The starting design was a 116-residue nanobody set against a ComEA family DNA-binding protein from Holdemanella. It sat with CDR2 beside a target strand and the neighbouring helix, and with CDR3 across the end of that helix and the loop beyond it.

Target sequence: MQVEIKGAIQNPGVYTLKRNSSISSLIQMSGGLLENSDTSRISFNYILQDKDVVVIPEKQEVKLISINSATLEELQTLPGIGPAIAQRIMEYRKSNTFQSLEQIQNVKGIGPAMFNKIKDKICL

Starting nanobody: QLQLVESGGGLVQAGGSMRLSCAASGSIRGYVMGWHRQAPGKQRELVAAITDETIAYDDSVKGRFTISRDNTKNTVYLQMNSLKVEDTAVYYCARKGDDWFGNYYWGQGTQVTVSS

All structures and outcomes here were computed by a structure prediction model, and real binding may differ.

Binder V32, A49 and T54 gathered around target M29, while binder L46 and A56 rested on target Y15. In CDR3, K96 hydrogen-bonded to target Q28, W100 lay against target S24, I27, Q28, L33 and F44, and F101 covered target L33, L34 and E35. All substitutions below were in the binder.

The first mutant, T51S/T54N in CDR2, was predicted to be a better binder. N54 kept the threonine's hydrogen bond to the backbone of target K18, added one to target S21 and reached target L17. Position 51 only grazed target M29, before and after. The longer amide plausibly suited this polar patch, although the two substitutions were not tested apart. Both were carried forward.

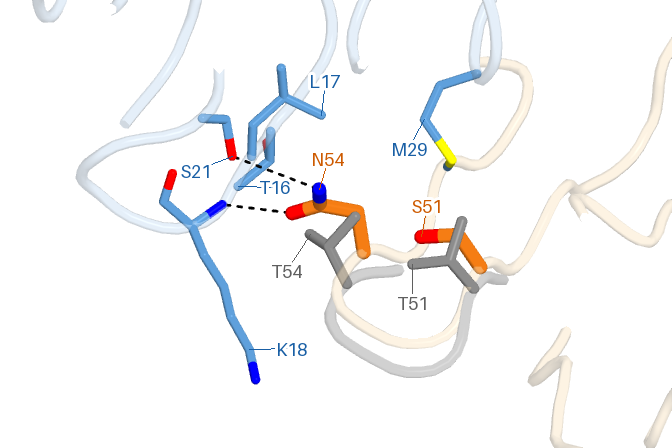
T54N and T51S, with old side chains in gray, new ones in orange, and target T16, L17, K18, S21 and M29 in blue. Dashes in these pictures mark polar contacts in a single prediction; a bond that most other predictions lack is treated as absent in the text.

The modelled complex with I55T/D99G/W100L was likely tighter than with the best design so far. G99 kept the hydrogen bond to target Q28, which ran through the binder backbone and needed no side chain. L100 gave up target S24 but retained Q28, L33 and F44, and position 55 stayed peripheral. Elsewhere, binder L46 settled onto target Y15 and S30, and binder A49 onto target M29. No single substitution could be credited, and all three were kept.

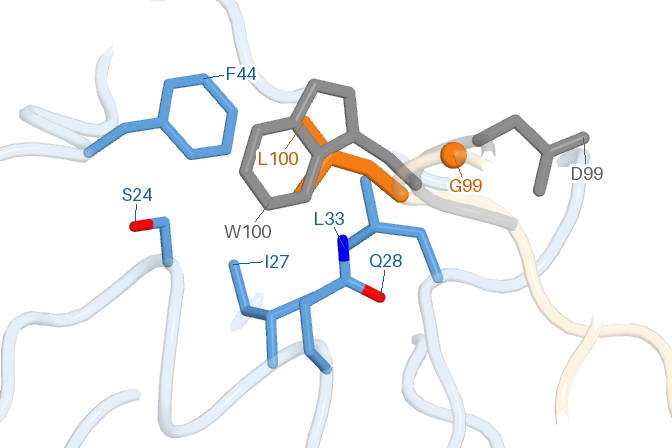
W100L and D99G beside target S24, I27, Q28, L33 and F44.

In the A49I/S51G/Y57F variant, the predicted interaction was greatly weakened, and the binder could not be placed reliably. A49 and S51 had both touched target M29, so a bulkier isoleucine may have crowded the methionine. Y57 had bonded to target T16 through its backbone, as phenylalanine could in principle also do.

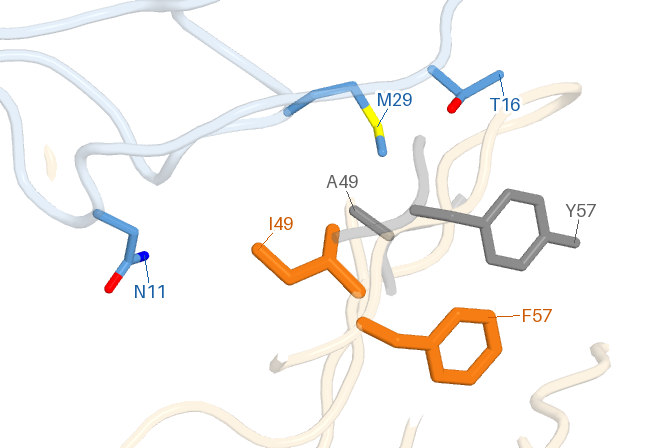
A49I and Y57F with target N11, T16 and M29.

A change in both CDR2 and CDR3, A56V/F101K, gave a worse predicted binder. V56 kept target M29 but traded L17 for Y15. Where F101 had covered target L33, L34 and E35, lysine only brushed G32 and L33. A flexible, charged chain was probably a poor replacement for the flat ring, though the valine may have shared the cost.

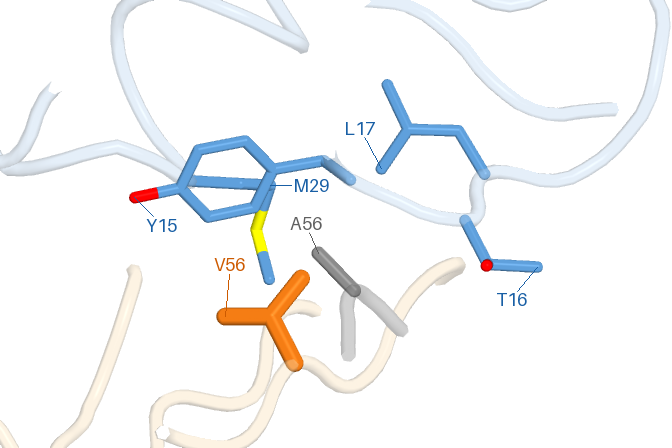
A56V among target Y15, T16, L17 and M29.

With Y31K/N54S/N103R, the complex was computed to be looser than with the best design so far. S54 still bonded to the backbone of target K18 but lacked the asparagine's bonds to target S21 and S25, presumably being too short. Position 31 had no consistent contact and position 103 only skimmed target G31, making N54S the likeliest cause.

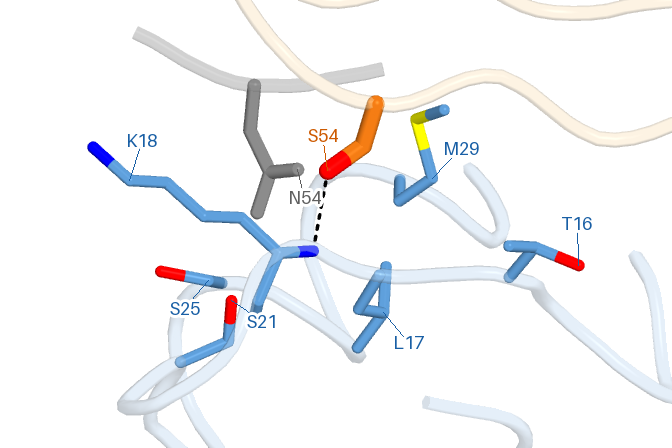
N54S with target T16, L17, K18, S21, S25 and M29.

In the S51T/F101L mutant, expected binding fell sharply, and no dependable arrangement of the complex emerged. Threonine at 51 had been compatible with the starting complex, which cast suspicion on removing the F101 ring from target L33, L34 and E35. The earlier mutant with lysine at 101 had still docked, however, so loss of the ring may not have been the whole explanation.

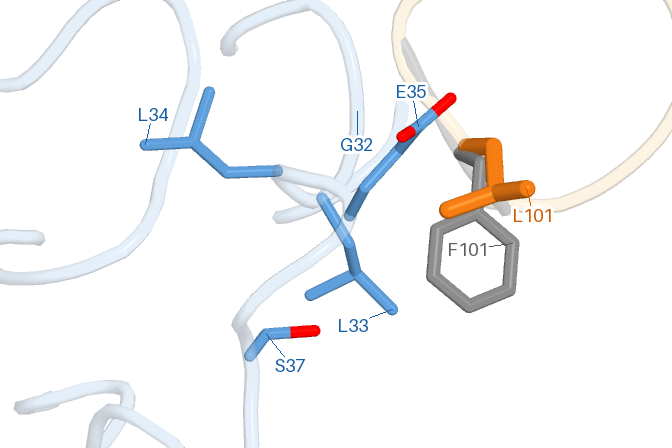
F101L beside target G32, L33, L34, E35 and S37.

A single reversion in CDR3, L100W, was predicted to bind worse. Tryptophan kept the leucine's contacts and added target S24, but binder L46 left target Y15 and S30, and binder A49 left target M29. In this background, fitting the larger ring may have shifted the binder at the expense of packing elsewhere.

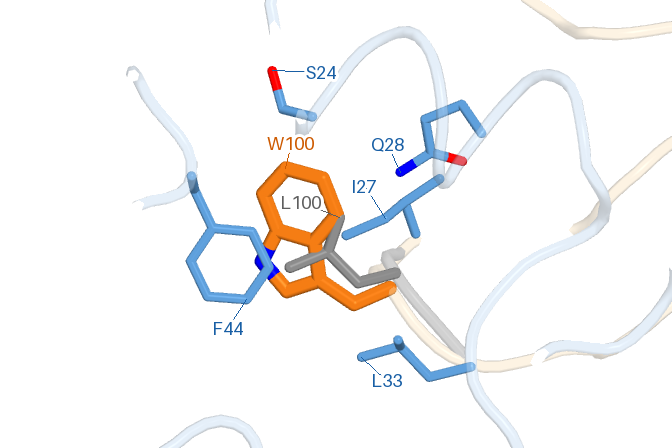
L100W against target S24, I27, Q28, L33 and F44.

The complex bearing V32P/N54H/G102P was expected to be far looser, and its geometry was uncertain. V32 had touched target M29, N54 had bonded to target K18, S21 and S25, and G102 had paired with the backbone of target L33. Proline restricts the backbone and has no amide hydrogen to donate, so either proline could have disturbed its loop, while histidine may have fitted the polar patch poorly.

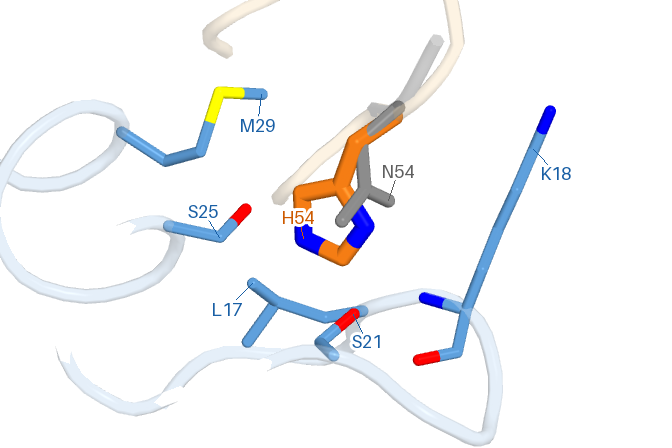
N54H, with the variant laid onto the earlier design's pose, near target L17, K18, S21, S25 and M29.

In the K96R variant, the modelled interaction was weakened. Arginine kept the bond to target Q28 and added one to the backbone of target G31. Yet binder L46 again lost target Y15 and S30, and binder A49 lost target M29. The extra hydrogen bond apparently did not repay the cost of accommodating a larger group.

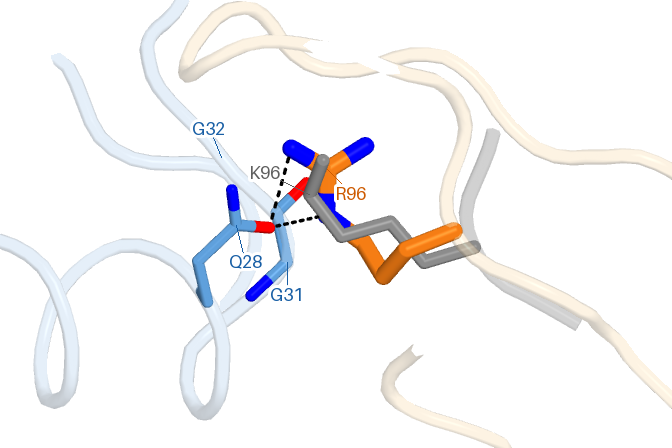
K96R next to target Q28, G31 and G32.

A shorter acid in CDR2, E53D, gave a better predicted binder. Both residues bonded to target K18 through their own backbone, and nothing changed elsewhere, so the contacts did not explain the gain. D53 was carried forward.

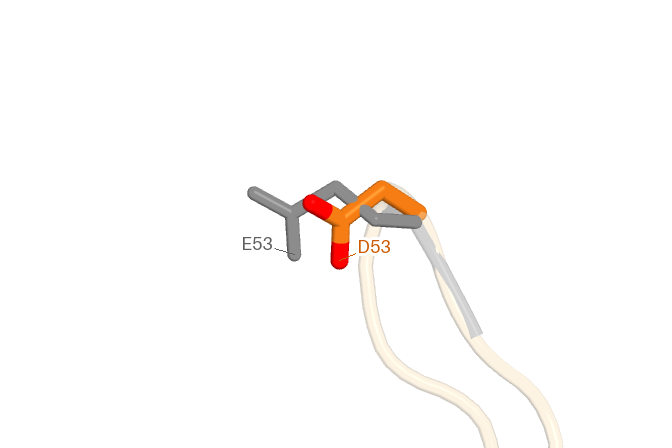
E53D, with no target residue close enough to be drawn.

With N54Y/D58P, the computed complex was much looser than with the best design so far. Y54 leaned on target K18 but made none of the asparagine's hydrogen bonds. D58 had rested against target Y15, whereas proline only grazed V14 and Y15. An oversized ring in the polar patch and a constrained backbone beside the target strand could both have contributed.

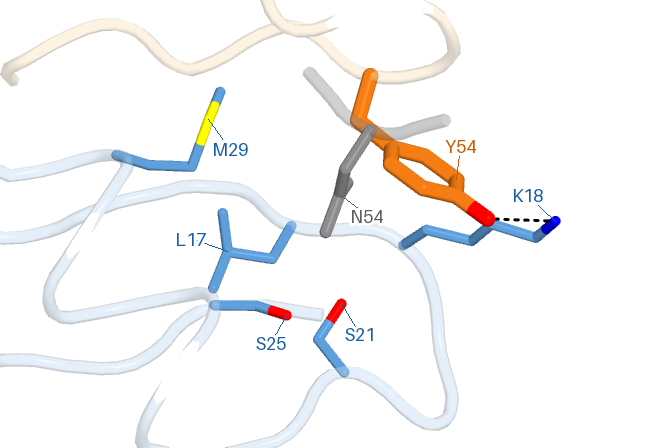
N54Y with target L17, K18, S21, S25 and M29.

In the T55I/L100W variant, the predicted interaction was strengthened. The side chain of L100 had by now been resting only on target F44, and tryptophan added S24, I27 and Q28 with no packing lost elsewhere. I55 remained as marginal as the threonine. Since L100W alone had been unfavorable earlier, its value seemed to depend on I55, D53 or both. The pair was kept.

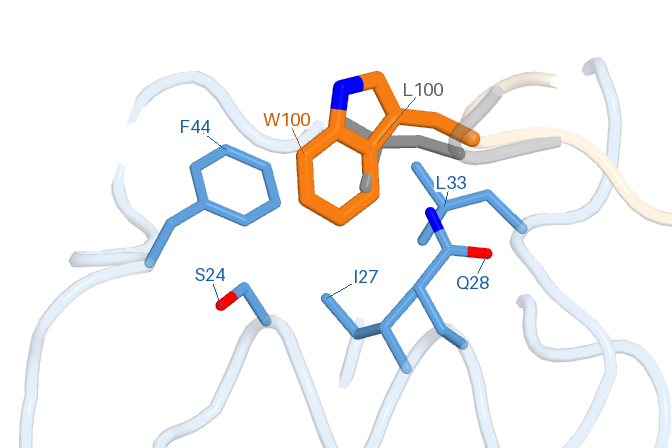
L100W among target S24, I27, Q28, L33 and F44.

Two larger side chains in CDR2, N54Q/I55W, were probably neutral for predicted binding. Q54 kept the hydrogen bond to target S21 but lost those to K18 and S25, while W55 made fuller contact with target T16, L17 and K18. New packing may have offset the lost bonds. Neither substitution was retained.

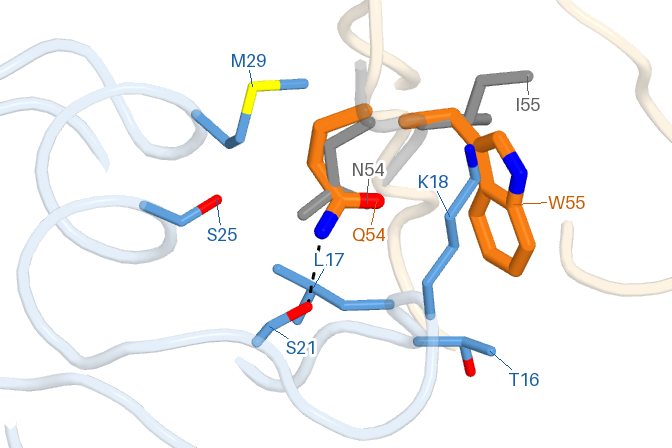
N54Q and I55W beside target T16, L17, K18, S21, S25 and M29.

The complex with A56F/K96Y was predicted to be far looser. F56 lay on target Y15 instead of L17 and M29, suggesting that the ring did not fit where alanine had. Y96 still touched target G31 but lost the hydrogen bond to Q28. A new salt bridge between binder D53 and target K18 evidently did not compensate.

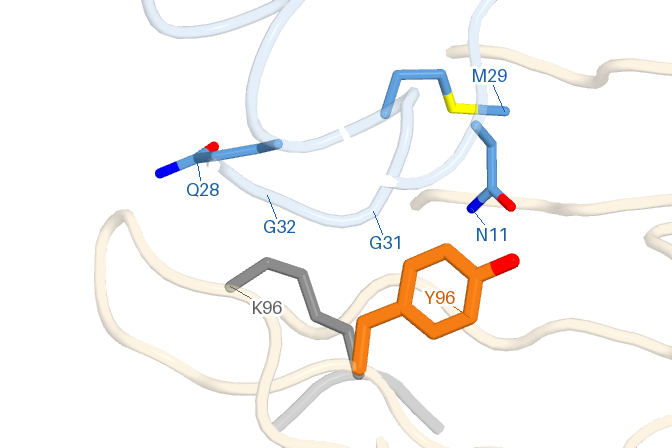
K96Y with target N11, Q28, M29, G31 and G32.

In the N54S/W100L mutant, the computed interaction was much weakened. S54 touched target M29 but lost the bonds to K18, S21 and S25, whereas L100 reached the same target residues as tryptophan. This pointed toward position 54, without isolating it.

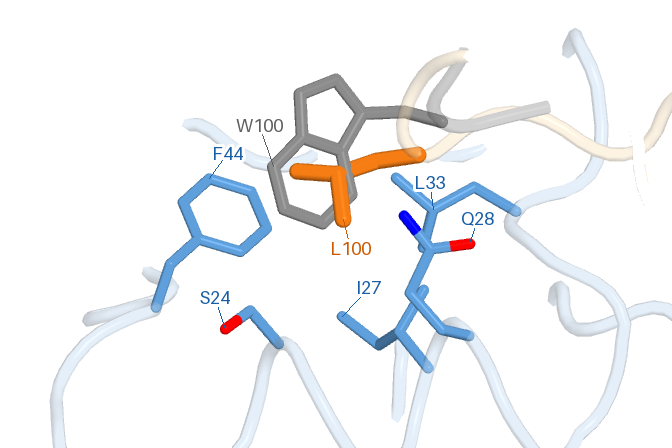
W100L against target S24, I27, Q28, L33 and F44.

A long, charged side chain in CDR2, S51R, made a far worse predicted binder. Serine had sat against target M29, but arginine only skimmed Q28 and M29. Binder A49 also lost target M29, and binder L46 lost target Y15 and S30. There was probably too little room beside the methionine for so large a group.

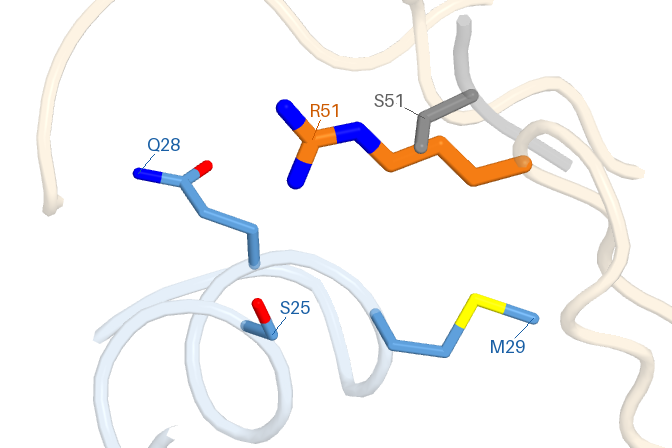
S51R near target S25, Q28 and M29.

The best design overall was the one reached with T55I/L100W. Positions 55 and 100 had returned to their original residues, leaving T51S/E53D/T54N/D99G as the net change. It was predicted to bind far better than the start, with a confidently modelled interface.

Final nanobody: QLQLVESGGGLVQAGGSMRLSCAASGSIRGYVMGWHRQAPGKQRELVAAISDDNIAYDDSVKGRFTISRDNTKNTVYLQMNSLKVEDTAVYYCARKGDGWFGNYYWGQGTQVTVSS

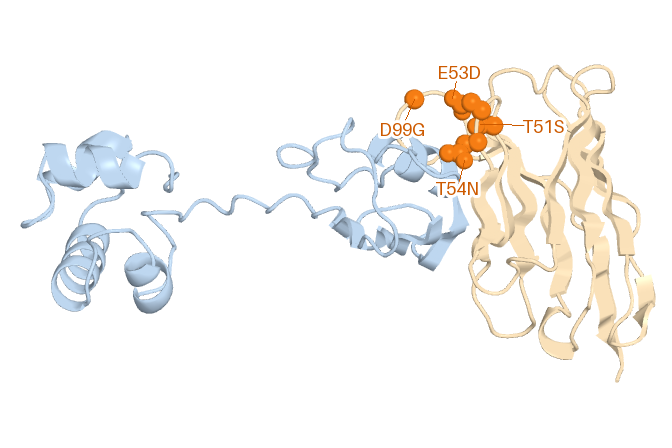
The whole final complex, with the target in pale blue, the binder in pale orange and the side chains that differ from the start as orange spheres.

Taken together, the predictions favored a binder that surrounded target M29 with compact side chains: V32, A49, S51 and A56. At binder position 54 they favored asparagine, whose amide reached the backbone of target K18 as well as S21 and S25, and at 53 they preferred aspartate to glutamate. Backbone pairing held both sides of the site, with binder Y57 and D59 on target T16 and V14, and binder W100 and G102 on target L33. In CDR3, the favored set was lysine at 96 for target Q28, glycine at 99, a hydrophobic residue at 100 for the surface around target F44 (tryptophan or leucine, depending on the background), and phenylalanine at 101 over target L33 to E35.

The predictions argued against arginine at 51 or 96 and, from combined substitutions only, against bulk at 49 or 56, loss of the amide at 54 or the ring at 101, and prolines at the interface. They also favored keeping binder L46 on target Y15 and S30, since mutants that gained a local contact while losing that packing fared worse.